# Varying a minibinder against a Pseudonocardia PE domain-containing protein

The target is a PE domain-containing protein from Pseudonocardia, possibly just one domain of it.

Target sequence: MVQISRSNVLAVRNELRFQAEQMQAALMRAGHDCRVRPCGQDVVSLDAALSFRRKIQQIIAVHTAHLHEITEAVDRLTEAAHHYGYTEEAITASLDAARPLLTARLQEYRS

Starting binder: SPDPNDPQGILRWAREKGRRSAREDLLSLLDQIERAIEAGENVDSLLDQAKRLADFTFAGYPAGTGDVRAEIAARYERLVALARQ

Folding the sequences together gives this model.
């Protein structure tokens, strides 16, 4: 069991909140790309096309469910932060202060 | 459901669940494309959709997915080469 502390709670909350924001943006883009992309000259059997579309829909559904789970975890960590005496303003400021580092780490992982 | 009294455990859970799910789902999708290639079908649109979905999947999981991203990219490139034959 990891030791619970005020700084650990906010740091973990900030990372999960940032991840949820990235997942939300990615799911919106995936929905647009997968639905509006022209098929062009592709010749695929009807059964193969339906199976592939079903798999894509399953992937989107899994990520949407995980986003929901992460959002609930963020909510519980926010309640824990309130029990440690953080105000809503302090929690928001903590995330805003962390965003440049989190963004830099995201760019590093993508390369 | 993760233990709310273990913030680091919650973080590990979120990262590992996303990593495992991304790997399993994307490999399954690429397997379907491989079967279509073996059946003689044109898969250009499927490859493009798979690449776009992979890019968006990994954009949502910023940490701990470098090995999975490399594995998916290598598999994708092999399918592109196979489709070109």
């Amino acid at each position: 069991m990891v030791q619970i502390s005020r700084s650990n709670v906010l740091a973990v909350r900030n990372e999960l909140r940032f991840q949820a924001e990235q997942m939300q943006a990615a799911l919106m883009r995936a929905g647009h790309d997968c639905r509006v992309r022209p098929c062009g000259q592709d010749v695929v059997s009807l059964d193969a096309a339906l199976s592939f579309r079903r798999k894509i829909q399953q992937i989107i559904a899994v990520h949407t469910a995980h986003l929901h789970e992460i959002t609930e975890a963020v909510d519980r960590l926010t309640e824990a932060a309130h029990h440690y005496g953080y105000t809503e303003e302090a929690i928001t400021a903590s995330l805003d202060a962390a965003r440049p580092l989190l963004t830099a780490r995201l760019q590093e992982y993508r390369s | 459901s993760p233990d709310p009294n273990d913030p680091q455990g919650i973080l590990r859970w979120a990262r590992e669940k996303g990593r495992r799910s991304a790997r399993e789902d994307l490999l399954s999708l690429l397997d379907q494309i491989e079967r279509a290639i073996e059946a003689g079908e044109n898969v250009d649109s499927l490859l493009d959709q798979a690449k776009r979905l992979a890019d968006f999947t990994f954009a949502g999981y910023p940490a701990g997915t470098g090995d999975v991203r490399a594995e998916i990219a290598a598999r994708y490139e092999r399918l592109v080469a196979l489709a070109r034959q």

All structures and binding effects here come from computation rather than experiment.

## A14Q/R69V

Q: Binder Ala14 grazes target Leu16, Gln19, His66 and Ile70, while binder Arg69 hydrogen-bonds to the backbone of target Tyr109. What does A14Q/R69V do?

A: It is predicted to weaken binding greatly, so the starting design remains the baseline. No reliable pose emerges to show why, though glutamine may crowd alanine's small space.

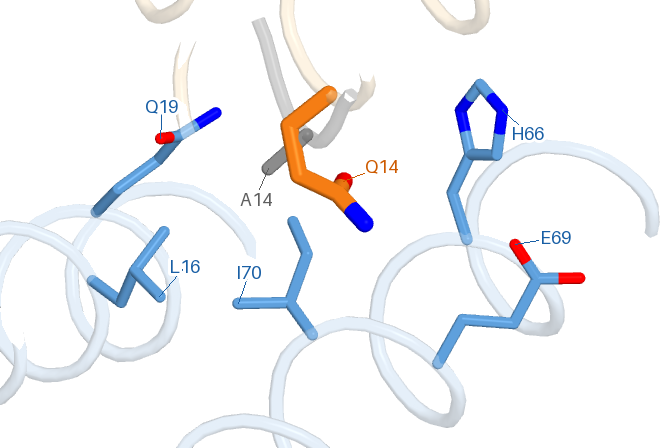
A14Q near target Leu16, Gln19, His66 and Ile70, with the old side chain gray, the new one orange and target residues blue. In every panel, a dashed line is a polar contact in that particular model; the description keeps to bonds found in a majority of the models.

## Q49Y

Q: Binder Gln49, in helix 2, rests against target Phe52. How does Q49Y fare?

A: Predicted binding is about the same, and the baseline stays. Tyrosine meets target Cys39 and Ile56, but binder Leu46 loses target Val44, perhaps an even trade.

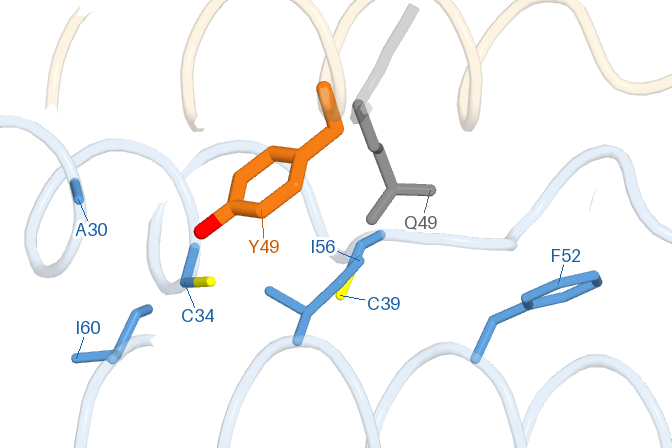
Q49Y near target Cys39, Phe52 and Ile56.

## D3M/D25L/S45R

Q: Binder Asp3 skims target Met1, Asp25 lies against target Ile59, and Ser45 brushes target Asp42. What follows from D3M/D25L/S45R?

A: This variant is predicted to bind far more tightly and becomes the baseline. Met3 contacts target Ala73 and Arg76, Leu25 spans target Ile59 and Val62, and Arg45 has no stable partner. Added nonpolar packing may help, but no single mutation can be credited.

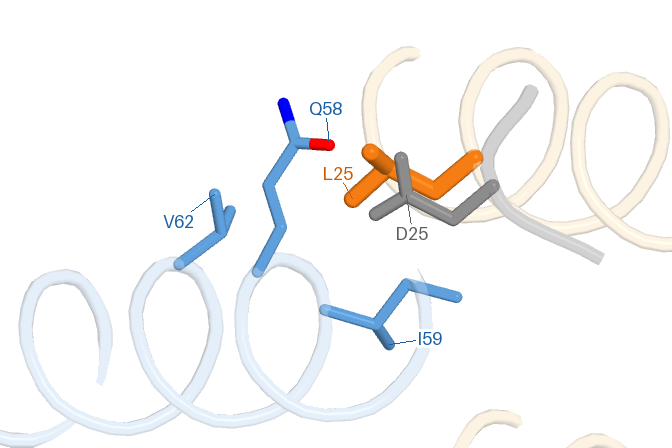
D25L beside target Gln58, Ile59 and Val62.

## R15Q/Y61N

Q: Binder Arg15 forms a salt bridge with target Glu15, and loop residue Tyr61 sits against target Met23, His63 and His66. What happens with R15Q/Y61N?

A: The result is a much poorer predicted binder and is set aside. Neither new residue holds a contact and the pose shifts, suggesting that at least one anchor is gone.

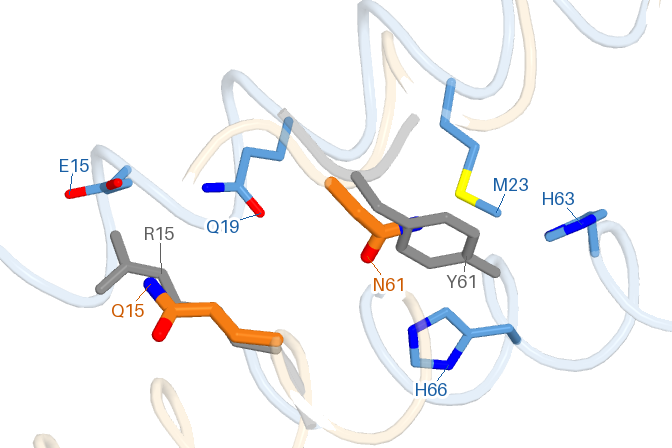
Y61N and R15Q with target Glu15, Met23, His63 and His66.

## M3S/Y61D/V68L

Q: Binder Met3 touches target Ala73 and Arg76, Tyr61 covers target Met23, His63 and His66, and Val68 has no lasting target contact. How does M3S/Y61D/V68L compare?

A: It is predicted to bind more weakly than the baseline. None of the new residues steadily engages the target, so lost packing is a likely cause.

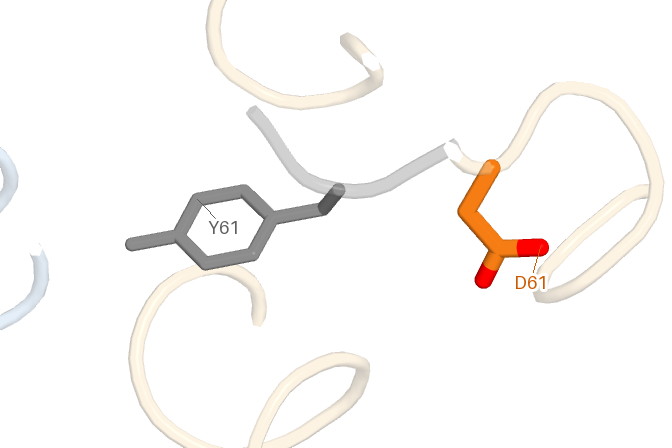
Y61D, with the old binder overlaid on the new pose and no target residue near enough to draw.

## P7L/A59L/R69M

Q: Binder Pro7 nestles against target Val9, Val12 and Leu77. Ala59 grazes target Gln22, Leu106 and Arg110, and Arg69 skims target Tyr109. What about P7L/A59L/R69M?

A: These mutations are predicted to weaken binding sharply and are dropped. Leu7 keeps target Val12 and forms a backbone hydrogen bond with target Val2, Leu59 meets target Gln22 and Arg110, and Met69 disengages. Binder Leu11 and Arg15 lose contacts, suggesting that helix 1 sits less well.

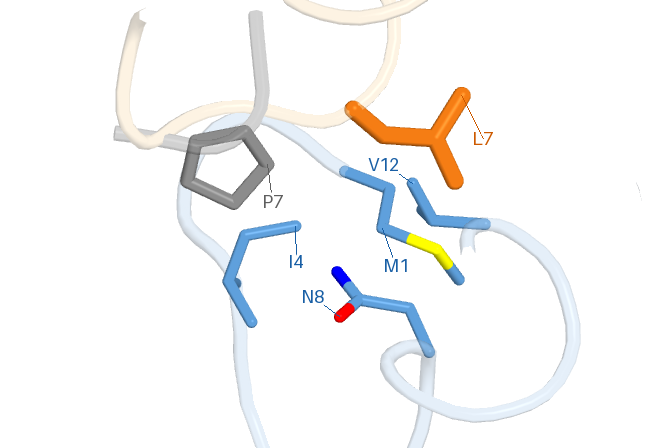
P7L near target Ile4, Asn8 and Val12, with the old binder overlaid on the new pose.

## F58L

Q: Binder Phe58, in helix 2, makes no consistent target contact. Does F58L matter?

A: The variant is a poorer predicted binder than the baseline. Leucine also stays off the target, and the contacts offer no clear explanation.

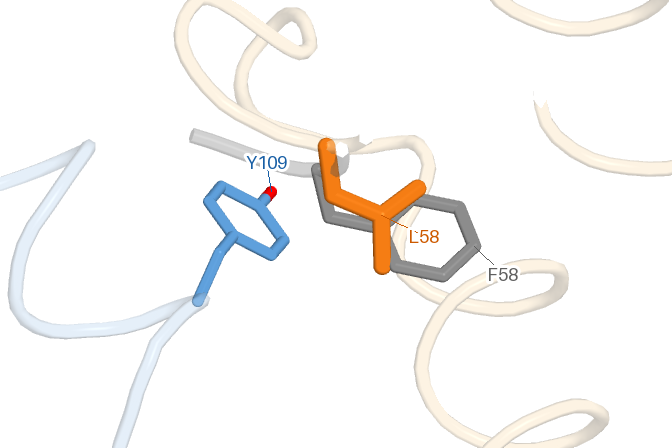
F58L near target Tyr109.

## P4E/I10L

Q: Binder Pro4 brushes target Arg76, and Ile10 leans on target Leu77. What does P4E/I10L bring?

A: The variant is predicted to bind much more weakly, so the baseline holds. Glu4 grazes target Ile4, Leu10 contacts target Leu16, and binder Pro7 loses target Val9 and Leu77. The start of helix 1 may need a precise shape.

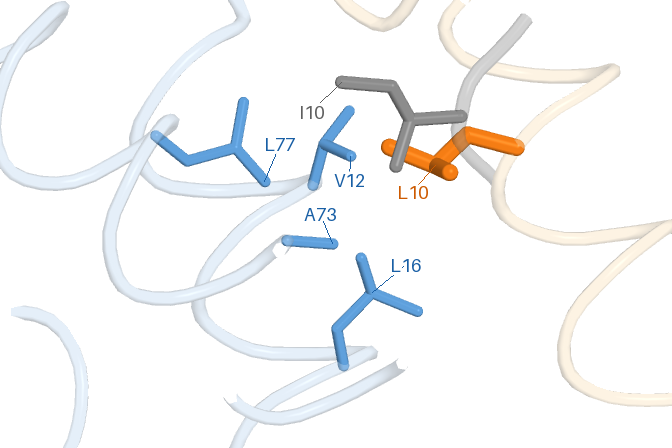
I10L among target Val12, Leu16, Ala73 and Leu77.

## F58E

Q: Binder Phe58 lacks a stable target partner. What if F58E puts a charge there?

A: This is predicted to weaken binding and is not kept. Glutamate only skims target Tyr109 and Arg110. Since leucine also loses ground, the ring may support the binder's own structure.

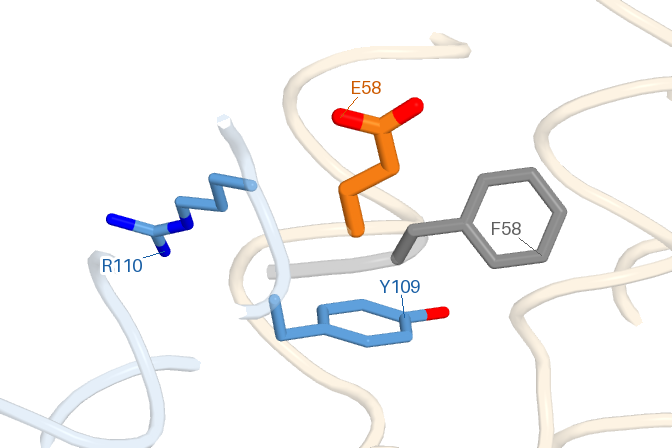
F58E near target Tyr109 and Arg110.

## Q32N

Q: Binder Gln32, in helix 1, hydrogen-bonds to target Ser51. What does shortening it with Q32N do?

A: Predicted binding hardly moves, and Gln32 stays. Asparagine keeps the bond and touches target Phe52, so either amide seems to serve.

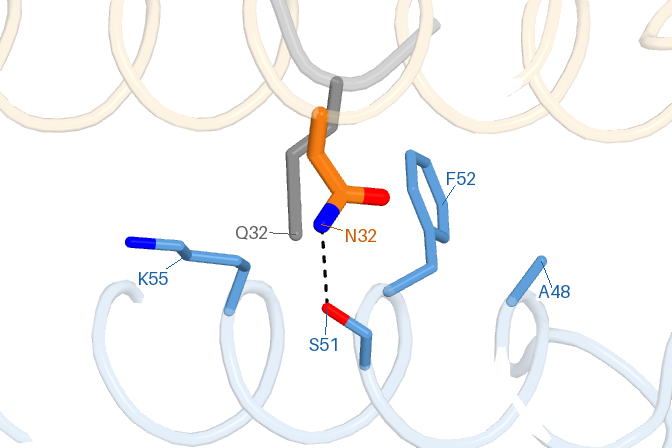
Q32N beside target Ser51 and Phe52.

## Q49M/A59V

Q: Binder Gln49 now touches target Val36 and hydrogen-bonds to the backbone of target Arg35. Ala59 brushes target Gln22, Leu106 and Arg110. How does Q49M/A59V fare?

A: It makes a poorer predicted binder and is discarded. Met49 contacts target Cys34 and Val36, and Val59 meets target Gln22. The cost could be the lost hydrogen bond or valine's poorer fit in a helix.

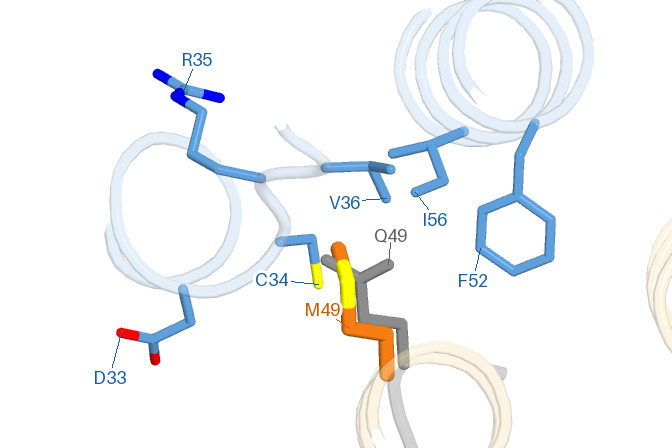
Q49M near target Cys34, Arg35 and Val36.

## L46F/D55E

Q: Binder Leu46 lies against target Val44 and Phe52, while Asp55 has no regular target contact. What comes of L46F/D55E?

A: It is predicted to bind about as tightly as the baseline, which stays. Phe46 adds target Ala48 and Ala49, and Glu55 remains unengaged. Leucine may already cover this patch adequately.

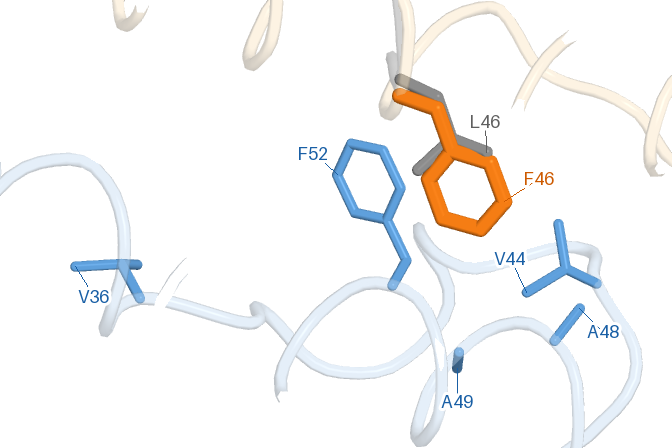
L46F with target Val44, Ala48, Ala49 and Phe52.

## L11M/I33M/E41M

Q: Binder Leu11 contacts target Val12, Glu15 and Leu16, and Ile33 meets target Phe52. Glu41 touches target Val44 and hydrogen-bonds to the backbone of target Ser45. What does L11M/I33M/E41M do?

A: It is predicted to weaken binding and is left behind. Met11 and Met33 keep the same partners, while Met41 trades the hydrogen bond for contact with target Ala48. That trade, or methionine's flexibility, may be responsible.

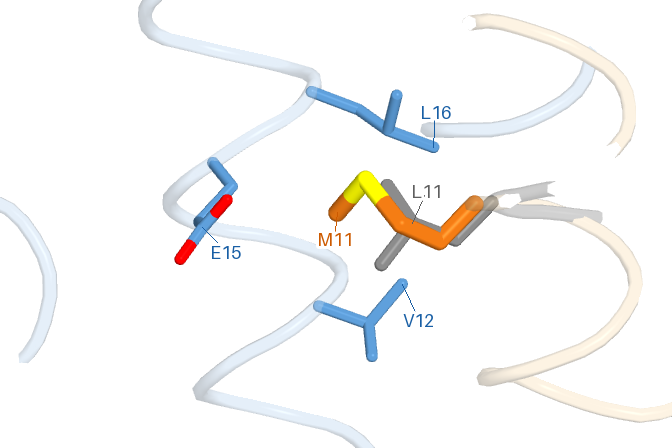
L11M beside target Val12, Glu15 and Leu16.

## T57L

Q: Binder Thr57, in helix 2, lightly touches target Ile59 and His63. How does T57L compare?

A: It is predicted to strengthen binding and joins the baseline. Leucine packs against both target residues, and binder Ser21 gains a hydrogen bond to target His63. The larger, helix-friendly side chain probably fills space that threonine leaves open.

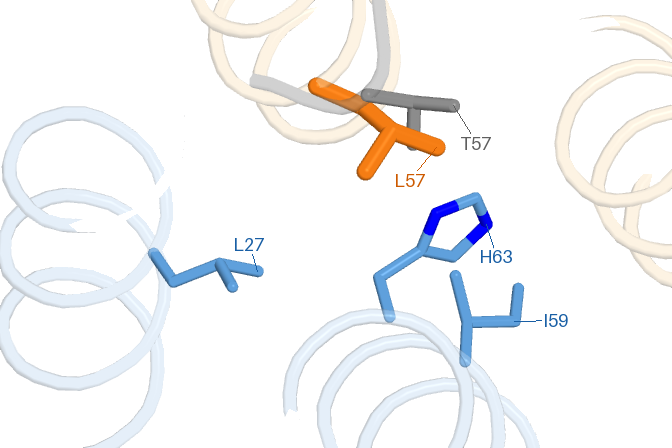
T57L near target Leu27, Ile59 and His63.

## I10V

Q: Binder Ile10 rests on target Leu77. What if I10V trims it?

A: Predicted binding is essentially unchanged, and Ile10 stays. Valine only grazes target Leu16 and Ala73, suggesting that this position's contact with target Leu77 is dispensable.

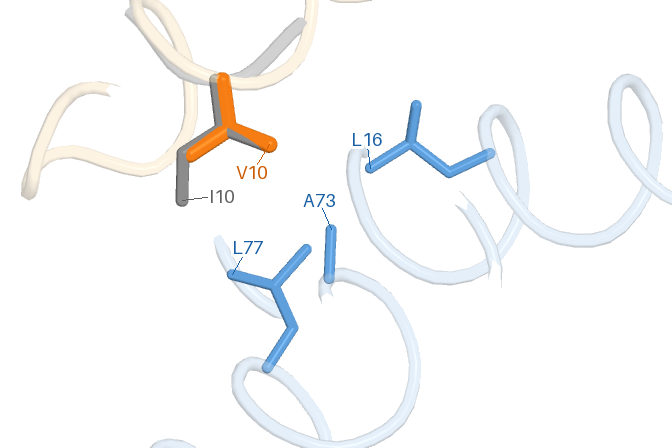
I10V among target Leu16, Ala73 and Leu77.

## R52D

Q: Binder Arg52 forms a salt bridge with target Asp33 but lies near positively charged target Arg37. What happens when R52D reverses its charge?

A: The variant is a comparable predicted binder, and Arg52 remains. Aspartate pairs with target Arg37 while sitting near target Asp33, so attraction and repulsion appear to swap places.

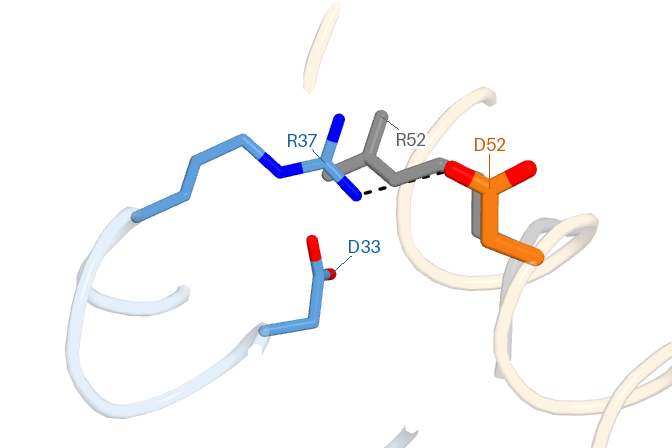
R52D with target Asp33 and Arg37.

## A22L/L25D

Q: In helix 1, binder Ala22 skims target His63, and Leu25 contacts target Ile59 and Val62. What does A22L/L25D do?

A: The pair is predicted to strengthen binding, giving a new baseline. Leu22 presses against target His63, while the restored Asp25 hydrogen-bonds to that histidine and touches target Ile59. Combining packing with a polar partner may suit the ring, though neither mutation is tested alone.

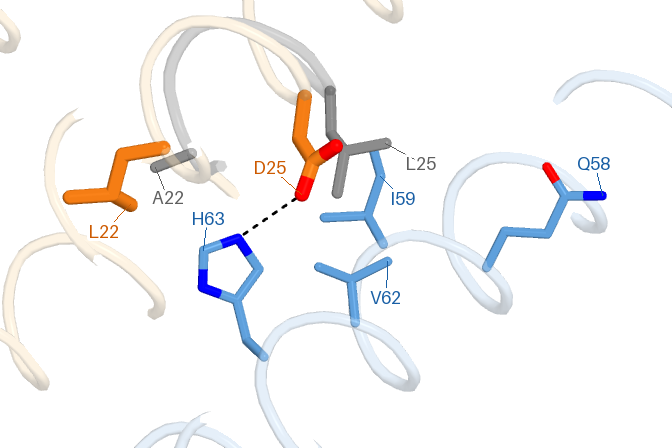
L25D and A22L near target Ile59, Val62 and His63.

## L46M

Q: Binder Leu46 sits against target Val44 and Phe52. How does L46M fare?

A: Predicted binding stays level, and the baseline is retained. Methionine keeps target Phe52 and exchanges target Val44 for Cys39 and Ala48. This site seems to accept several large nonpolar shapes.

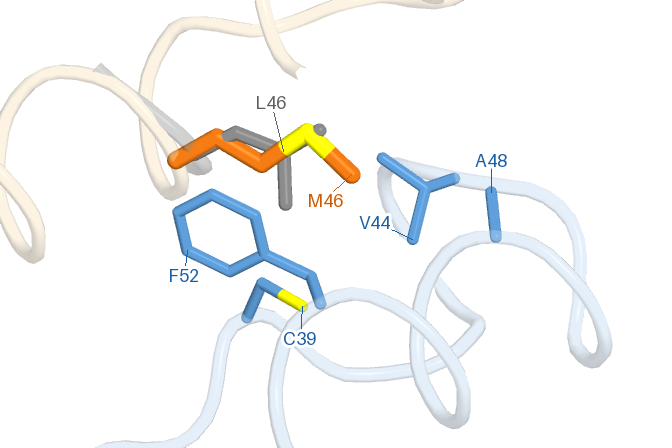
L46M among target Cys39, Val44, Ala48 and Phe52.

## The final design: D3M/A22L/S45R/T57L

The best design carries these four mutations, with position 25 back at aspartate. It is predicted to bind far more tightly than the start, with a confidently modelled interface.

Final binder: SPMPNDPQGILRWAREKGRRSLREDLLSLLDQIERAIEAGENVDRLLDQAKRLADFLFAGYPAGTGDVRAEIAARYERLVALARQ

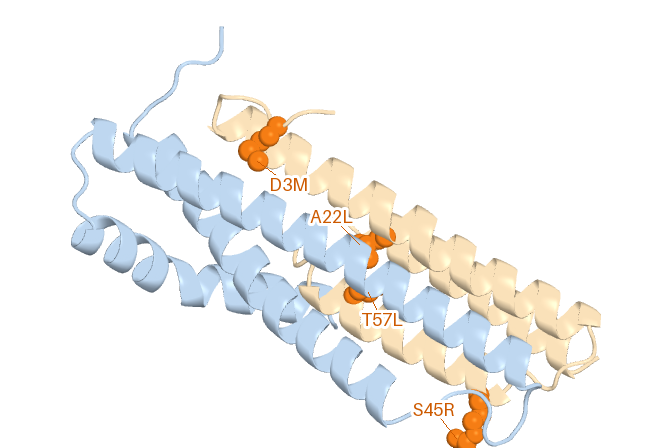
The final complex, with the target pale blue, the binder pale orange and side chains that differ from the start as orange spheres.

## What this target wants from a binder

The predictions favor surrounding target His63 with bulky side chains, here binder Leu22, Leu57 and Tyr61, plus hydrogen bonds from Asp25 and Tyr61. Only Leu57's benefit is isolated.

They also favor nonpolar contacts elsewhere: binder Met3 on target Ala73 and Arg76, binder Pro7 and Leu11 around target Val12, and binder Leu29, Ile33 and Leu46 around target Phe52. Polar support comes from binder Arg15, Lys17, Glu41 and Arg45, modelled with target Glu15, Glu69, Ser45 and Asp42 respectively.

Some binder positions appear tolerant: 10 accepts valine, 32 either amide, 46 phenylalanine or methionine, 49 tyrosine, and 52 either charge.

The predictions disfavor replacing binder Phe58, despite its lack of steady target contact. Less certainly, because these mutations come in groups, they argue against small polar residues at 61, enlarging Ala14 or Ala59, and replacing Pro4, Pro7, Arg15 or Arg69.